Interviewer: The target is the tRNA threonylcarbamoyladenosine biosynthesis protein TsaE from Betaproteobacteria, with this sequence: MAKTLETLKQHCRQEADTACLAKHLAASISGFIEQNPLGHLNISLVGNLGAGKTTFARHLIQSMGHLGKVKSPTYTLCEPYSLKTKRSAYTAHHFDLYRMREPLEWQEVGFAEYFDIPGFCLVEWPEKAEGSLPPFDLEIELMAGTDENERIITINAFLNDGLYVLNHLKKTLSK

The starting minibinder is: MSEEEEREYQAERRELLEAGWAVREALREVGDADEETRERLERILRRLARRLKALERAHREAQQ

The predicted pose of the binder on its target:
């Protein structure tokens, strides 16, 4: 099991709070990518069915400039997003492995290369790959609270690049 | 590690990063419909990223 280097926990009482957290995280991820032109972030998105993973992914990807809809690619396994900044571009790959039939299917269908392209991968249901995925920099865990739109969101950093992003996020949230 | 080896590492690392920036700027200029050019540029980025990882790994091993 990967050792956690740092943790941030946020209690989001309403969807607007969840969207705000996603917006700040998007800025921190984008900042890392703009400073590291050959860098890649592997990010897991975990939580029970109905915990709001797709809603969080939508807020995150839309906060990075995507203008269209975002839905979980449950049957296609992966949806790419071409994202642009003022001066450059990168690709985000959104995975949903819920319906993956075998742990190594993601390699067999040719997705391994996506984890080498500068940018980031956001992976729902990473446990379906049974540890075959590259190591995660960050894990975003969503838990439903008592109220309908309440979420408890925990972000864990496991590697130095994830730690950099999480520390940046913490600074922007505290001020 | 010698000072010369460290300077060579840093110079090579800088060259890879500069190439990465150039390709990322080119990707910004490619239209979404020009998938062929985008894929070529992405392949170049992957090669540069692999070279950087290999360079950084060799550097870490040399420090042990």
């Amino acid at each position: 099991m990967a050792k956690t280097l740092e943790t941030l926990k946020q209690h989001c009482r309403q969807e607007a709070d969840t969207a705000c957290l996603a917006k700040h995280l998007a800025a921190s991820i984008s900042g890392f990518i703009e400073q590291n032109p050959l860098g890649h972030l592997n990010i897991s998105l975990v939580g029970n069915l109905g915990a709001g993973k797709t809603t969080f992914a939508r807020h995150l990807i839309q906060s990075m400039g995507h203008l269209g809809k975002v839905k979980s690619p449950t049957y296609t396994l992966c949806e790419p997003y071409s994202l642009k900044t003022k001066r450059s571009a990168y690709t985000a790959h959104h995975f949903d492995l819920y319906r993956m039939r075998e742990p190594l299917e993601w390699q067999e269908v040719g997705f391994a290369e996506y984890f080498d392209i500068p940018g980031f991968c956001l992976v729902e249901w990473p446990e379906k790959a049974e540890g075959s995925l590259p190591p995660f920099d960050l894990e975003i865990e969503l838990m439903a609270g008592t109220d309908e739109n309440e979420r408890i969101i925990t972000i864990n950093a496991f590697l130095n690049d994830g730690l950099y992003v999480l520390n940046h996020l913490k600074k922007t949230l505290s001020k | 590690m010698s000072e010369e080896e460290e300077r060579e590492y840093q110079a090579e690392r800088r060259e890879l990063l500069e190439a990465g920036w150039a390709v990322r700027e080119a990707l910004r200029e490619v239209g979404d419909a020009d998938e062929e050019t985008r894929e070529r540029l992405e392949r170049i980025l992957r090669r540069l990223a692999r070279r950087l990882k290999a360079l950084e790994r060799a550097h870490r091993e040399a420090q042990q």

Every structure and effect discussed here is predicted, and none comes from measurement.

What do Arg24Gly and Arg46Leu do to the starting binder?

Designer: Predicted affinity increases, so this candidate becomes the template. In the binder's first helix, Arg24 has a salt bridge to the target's Glu34 and hydrogen bonds to its Ile33, Pro37, Ser88 and Ala89, whereas glycine only grazes target residues 87 to 89. In the second helix, Leu46 gives up arginine's salt bridge to the target's Glu113 but still lies against that residue, Asp116 and Ile117. The lost bonds don't explain a gain, and neither substitution can be credited separately.

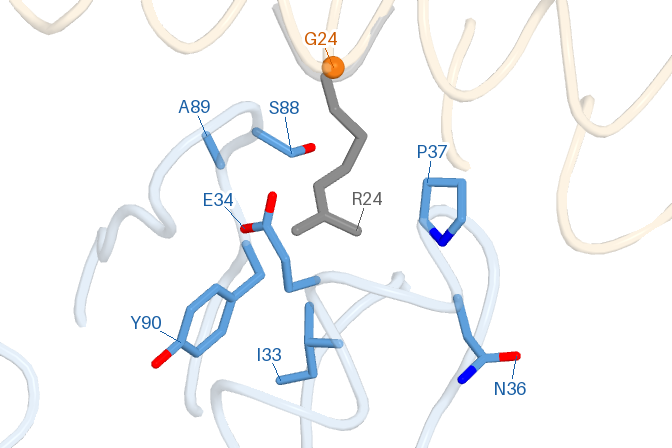
Arg24Gly near the target's Glu34, Pro37, Ser88 and Ala89, with the old side chain gray, the new one orange and target residues blue. Dashes in these pictures mark polar contacts in a single prediction; the description keeps to bonds found in a majority of the models.

Interviewer: What about Leu17Val with Arg57Gln?

Designer: Predicted binding is about the same, and the template stays. In the first helix, Val17 rests on the target's Pro37, which leucine only brushes. Position 57 makes no lasting contact either way. The binder's Glu25 also loses its salt bridge to the target's Arg87, so small gains and losses may cancel.

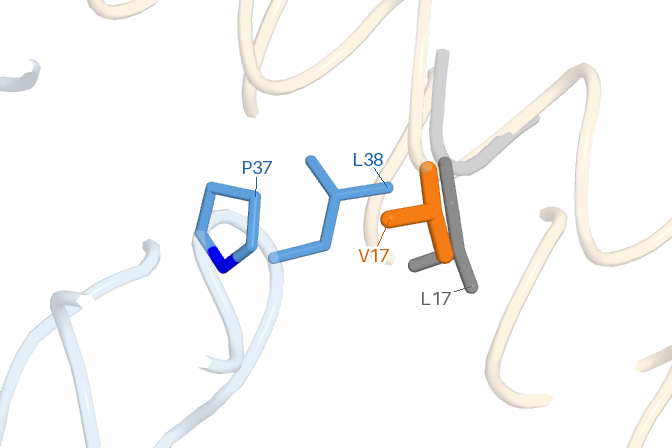
Leu17Val beside the target's Pro37 and Leu38.

Interviewer: How does a candidate with Leu17Phe, Gly24Asn and Glu25Leu fare?

Designer: The predicted effect is strongly negative. Phe17 reaches the target's Asn36 and Pro37, and Asn24 hydrogen-bonds to the backbone of its Ala89. Leu25, however, loses both the packing and the salt bridge that glutamate makes with the target's Arg87. That loss or crowding at position 24 could be responsible.

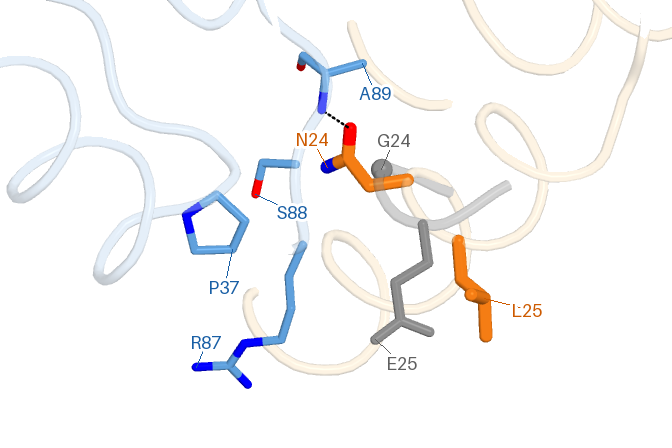
Gly24Asn and Glu25Leu with the target's Pro37, Arg87, Ser88 and Ala89.

Interviewer: And Glu15Ala, Glu25Phe and Arg28Trp?

Designer: Predicted affinity decreases sharply. Position 15 stays away from the target, while Phe25 has little contact with the target's Arg87 and cannot pair with its charge. Trp28, also in the first helix, keeps some of arginine's contacts, including those with the target's Lys84 and Ser88, but loses Lys86 and Arg87. Two aromatic rings may fit this polar loop poorly.

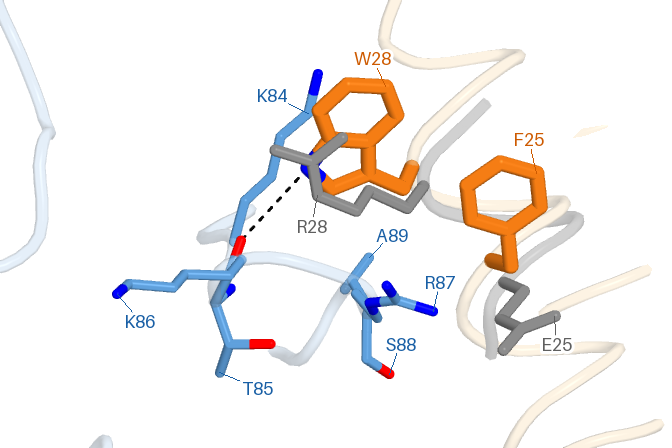
Arg28Trp and Glu25Phe along the target's stretch from Lys84 to Ala89.

Interviewer: Suppose we combine Gly24Leu, Arg28Ile and Leu46Arg.

Designer: That is predicted to impair binding severely. No reliable bound arrangement emerges, so the new contacts can't be read. In the template, Gly24 sits beside target residues 87 to 89, and leucine might crowd them, but the other two substitutions also alter interface positions.

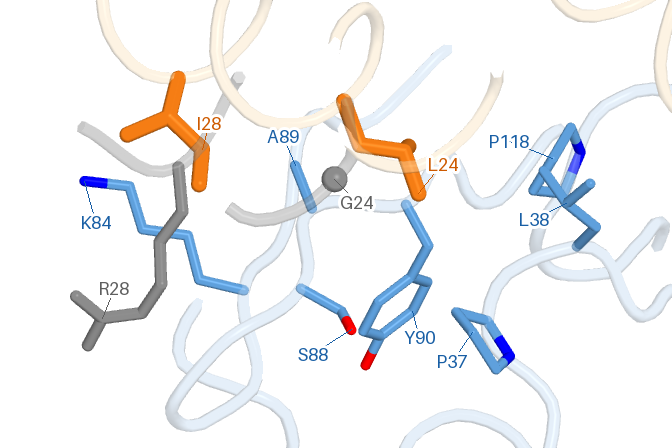
Arg28Ile and Gly24Leu with the target's Pro37, Lys84, Ser88 and Ala89.

Interviewer: What happens with Leu45Phe alone?

Designer: Predicted binding is stronger, and Phe45 enters the template. Leucine at this second-helix position contacts the target's Leu38 and Pro118. Phenylalanine keeps both and adds Pro37, plausibly covering more of that nonpolar patch, although the binder's Leu27 eases off the target's Ala89.

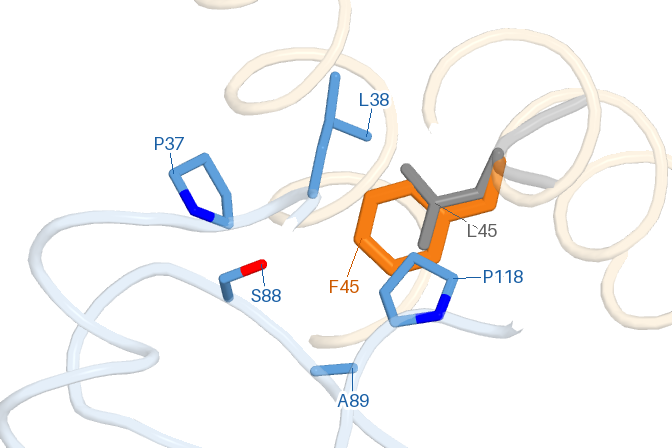
Leu45Phe with the target's Pro37, Leu38 and Pro118.

Interviewer: What comes of Gly20Phe, Arg28Lys and Lys53Arg?

Designer: The predicted effect is very negative, and the binder's placement becomes uncertain. The swaps at 28 and 53 preserve charge, though they could disturb bonds to the target's 84 to 86 backbone and its Asp116. I suspect Phe20 more, since it puts a large ring where the first helix passes the target's Pro37 and Leu38.

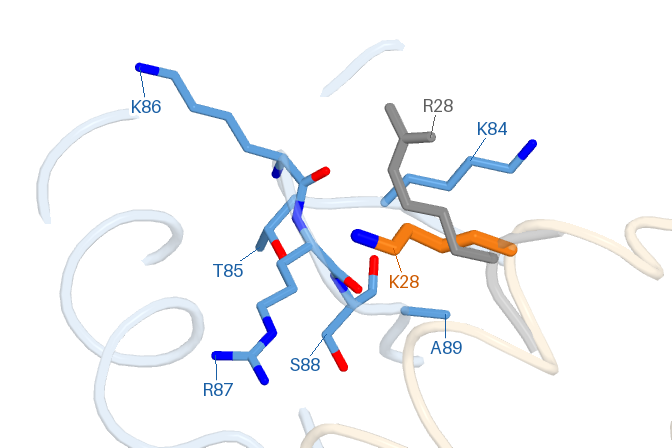
Arg28Lys, overlaid on the template's pose, near target residues Lys84 to Ala89.

Interviewer: And Arg28Ile by itself?

Designer: Predicted affinity is essentially unchanged, so it isn't adopted. Isoleucine gives up arginine's hydrogen bonds but still leans on the target's Lys84, Arg87 and Ser88. Meanwhile, the binder's Glu25 gains a backbone hydrogen bond to that Arg87, and its Leu27 settles onto the target's Ala89. Arginine's bonds appear replaceable.

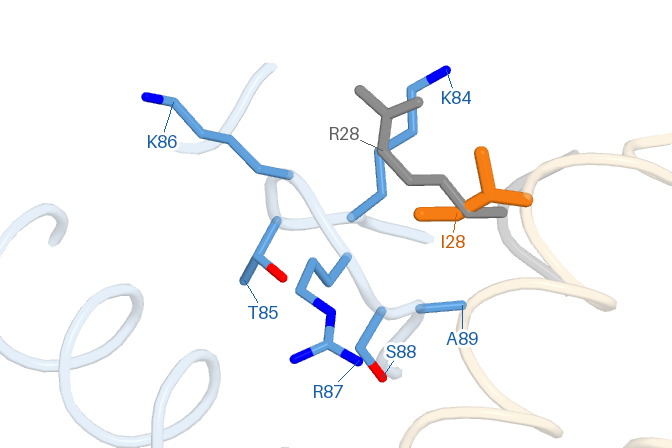
Arg28Ile beside the target's Lys84, Arg87 and Ser88.

Interviewer: Does pairing Leu17Val with Arg28Ile change anything?

Designer: The predicted effect is neutral, leaving the template as it is. Val17 sits more firmly on the target's Pro37 than leucine does, and Ile28 again trades hydrogen bonds for packing. Both positions seem to tolerate these branched side chains.

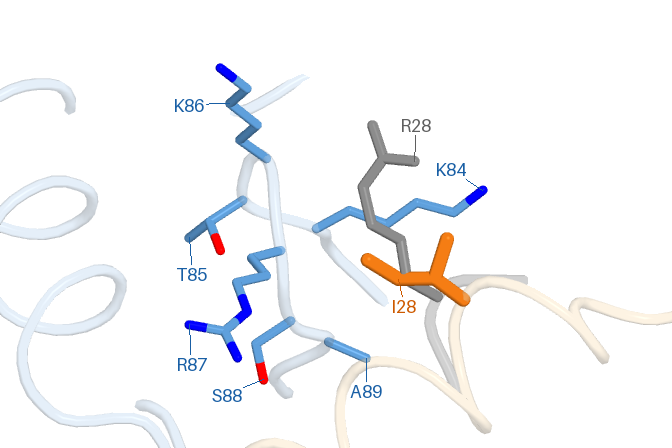
Arg28Ile against the target's loop from Thr85 to Ser88.

Interviewer: What about Leu17Val with Leu27Ile?

Designer: Predicted binding is much weaker, with no dependable model of the complex. Val17 is tolerated in earlier candidates, so suspicion falls on Ile27 in this setting. Leu27, in the first helix, only skims the target's Ala89, which offers little explanation.

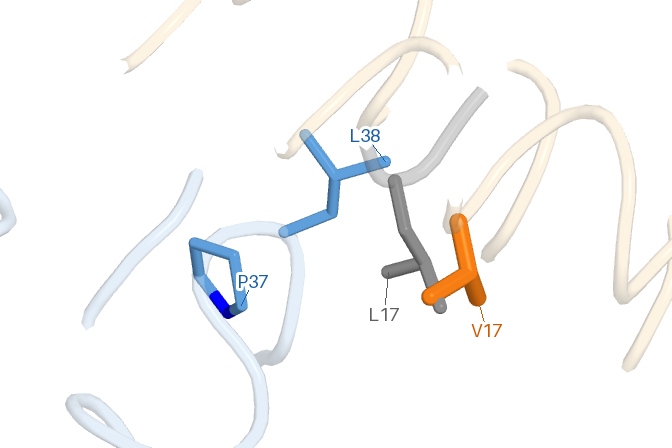
Leu17Val near the target's Pro37 and Leu38.

Interviewer: And Arg14Gln with Leu27Ile?

Designer: Predicted affinity again decreases steeply, and no clear binding position emerges. The binder's Arg14 has no persistent target contact to lose. Ile27 is common to both candidates, suggesting that it fits poorly among this template's side chains.

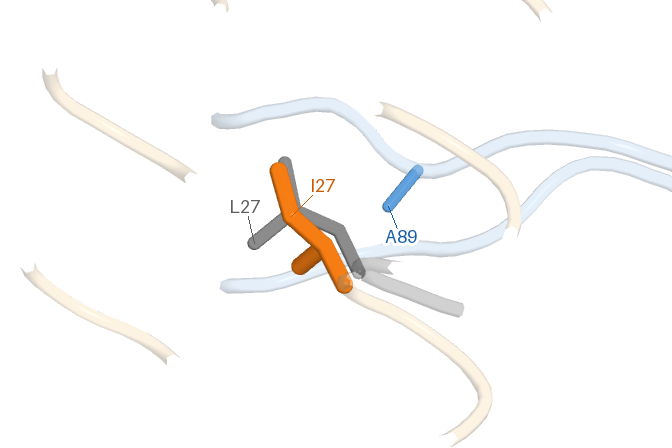
Leu27Ile, superimposed on the template's pose, beside the target's Ala89.

Interviewer: How do Gly24Ala, Arg28Phe and Glu35Pro turn out?

Designer: They are predicted to impair binding greatly. Ala24 meets the target's Pro37, but Phe28 loses arginine's hydrogen bonds and only glances off the target's Lys86 and Arg87, without the packing that isoleucine retains. The binder's Glu25 and Leu46 shed contacts too. Position 35 is off the interface, though proline could affect the second helix. The cause could lie with any of them.

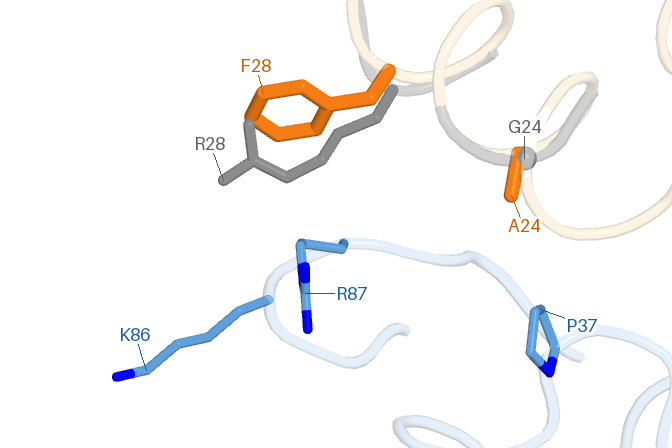
Arg28Phe and Gly24Ala with the target's Pro37, Lys86 and Arg87, the old binder laid onto the new pose.

Interviewer: What is the effect of Leu48Ala, Ala49Leu and Arg50Ala?

Designer: Predicted binding is far weaker, and the modelled complex is unreliable. In the template, these second-helix residues all engage the target: Leu48 on Leu38, Ala49 on Leu38 and Pro118, and Arg50 in a salt bridge with Asp116. The candidate trims two contacting side chains and enlarges the one between them.

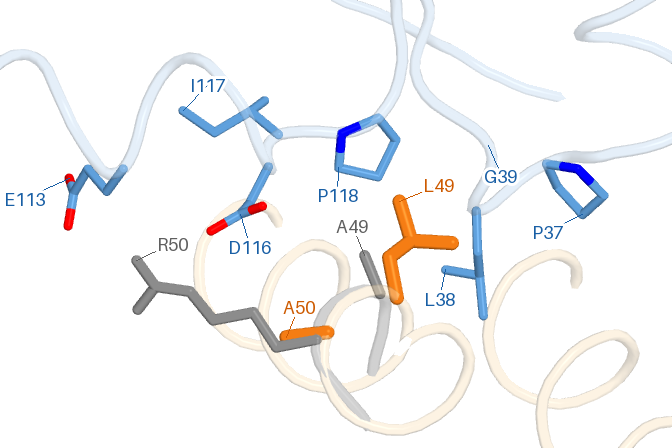
Ala49Leu and Arg50Ala, placed on the template's pose, with the target's Leu38, Asp116 and Pro118.

Interviewer: What does Ala49Gln do alone?

Designer: Its predicted effect is strongly negative, with no convincing docked position. Alanine's methyl group nestles against the target's Leu38 and Pro118, and a longer, polar side chain probably can't fit there. Limited room would also be consistent with the Leu49 result.

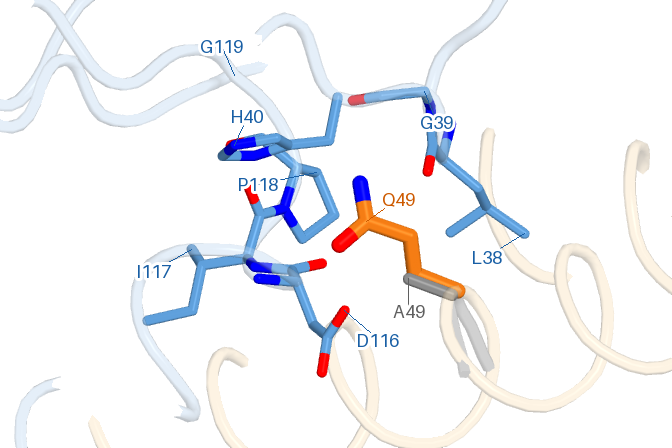
Ala49Gln, set onto the template's pose, with the target's Leu38, Asp116 and Pro118.

Interviewer: And Leu27Ile, Arg28Ile and Phe45Leu together?

Designer: Predicted affinity increases, and all three pass into the template. Ile27 now packs against the target's Ala89, and Ile28 against its Lys84, Arg87 and Ser88. Leu45 gives up the target's Pro37 but keeps Leu38 and Pro118. The binder's Trp21 gains a hydrogen bond to the backbone of the target's Glu34 and contact with its Gln35.

Individually, these look unpromising: Ile27 appears in two poor candidates, Ile28 is neutral, and Leu45 undoes an earlier gain. I infer that the positions depend on each other, with Ile27 fitting once position 28, position 45 or both become smaller.

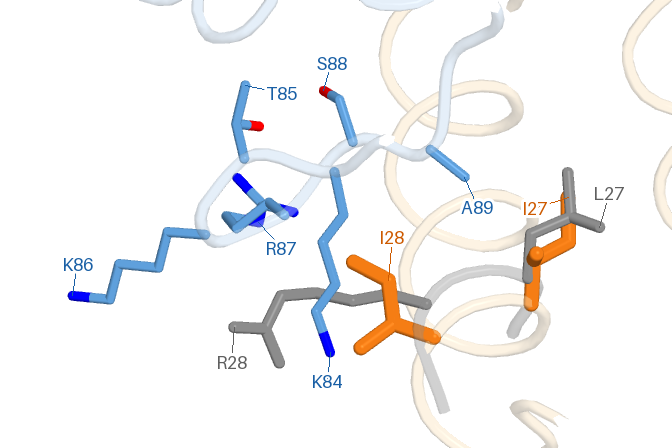
Arg28Ile and Leu27Ile along target residues Lys84 to Ala89.

Interviewer: How about Leu17Tyr, Ile27Met and Ala49His?

Designer: Predicted binding is weaker, so the template stands. Tyr17 adds a hydrogen bond to the target's Asn36, and Met27 stays on its Ala89. His49 hydrogen-bonds to the backbone of the target's Leu38 and touches Asp116, but loses alanine's packing on Leu38 and Pro118. The binder's Lys53 also loses its salt bridge to that Asp116. Histidine may be displacing the second helix, though it isn't tested alone.

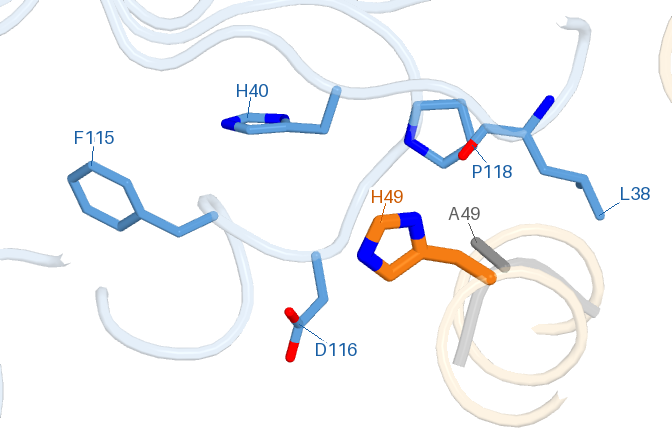
Ala49His among the target's Leu38, Asp116 and Pro118.

Interviewer: Which design comes out best overall?

Designer: The one carrying Arg24Gly, Leu27Ile, Arg28Ile and Arg46Leu. Its predicted binding is much stronger than the starting design's, and its interface is modelled with confidence. Its sequence is: MSEEEEREYQAERRELLEAGWAVGEAIIEVGDADEETRERLERILLRLARRLKALERAHREAQQ

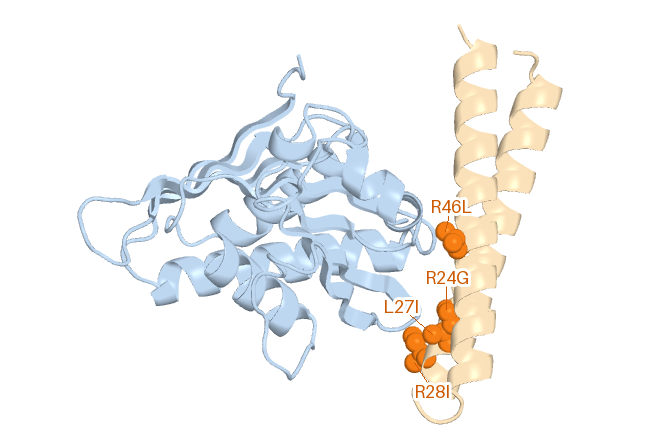
The final complex, with the target pale blue, the binder pale orange and side chains that differ from the start as orange spheres.

Interviewer: What does this target want from a binder?

Designer: The predictions favor nonpolar packing on the target's Pro37, Leu38 and Pro118, supported by complementary charges. On the binder's second helix, that means leucines at 45, 48 and 52 around a small Ala49. Leu46 lies on the target's Asp116 and Ile117, while the positively charged Arg50 and Lys53 pair with Asp116.

On the first helix, they favor leucine or valine at 17 and tryptophan at 21 against the target's Pro37, glycine at 24, and an acidic Glu25 facing the target's Arg87. Ile27 and Ile28 cover the target's 84 to 89 stretch, and are favored in combination with Leu45.

The predictions argue most clearly against enlarging Ala49, and against Ile27 alongside Arg28 and Phe45. Replacing Gly20, Gly24 or Glu25, or putting an aromatic ring at 28, also looks unfavorable, though that evidence comes only from combined substitutions. Throughout, a close fit appears to matter more than extra hydrogen bonds.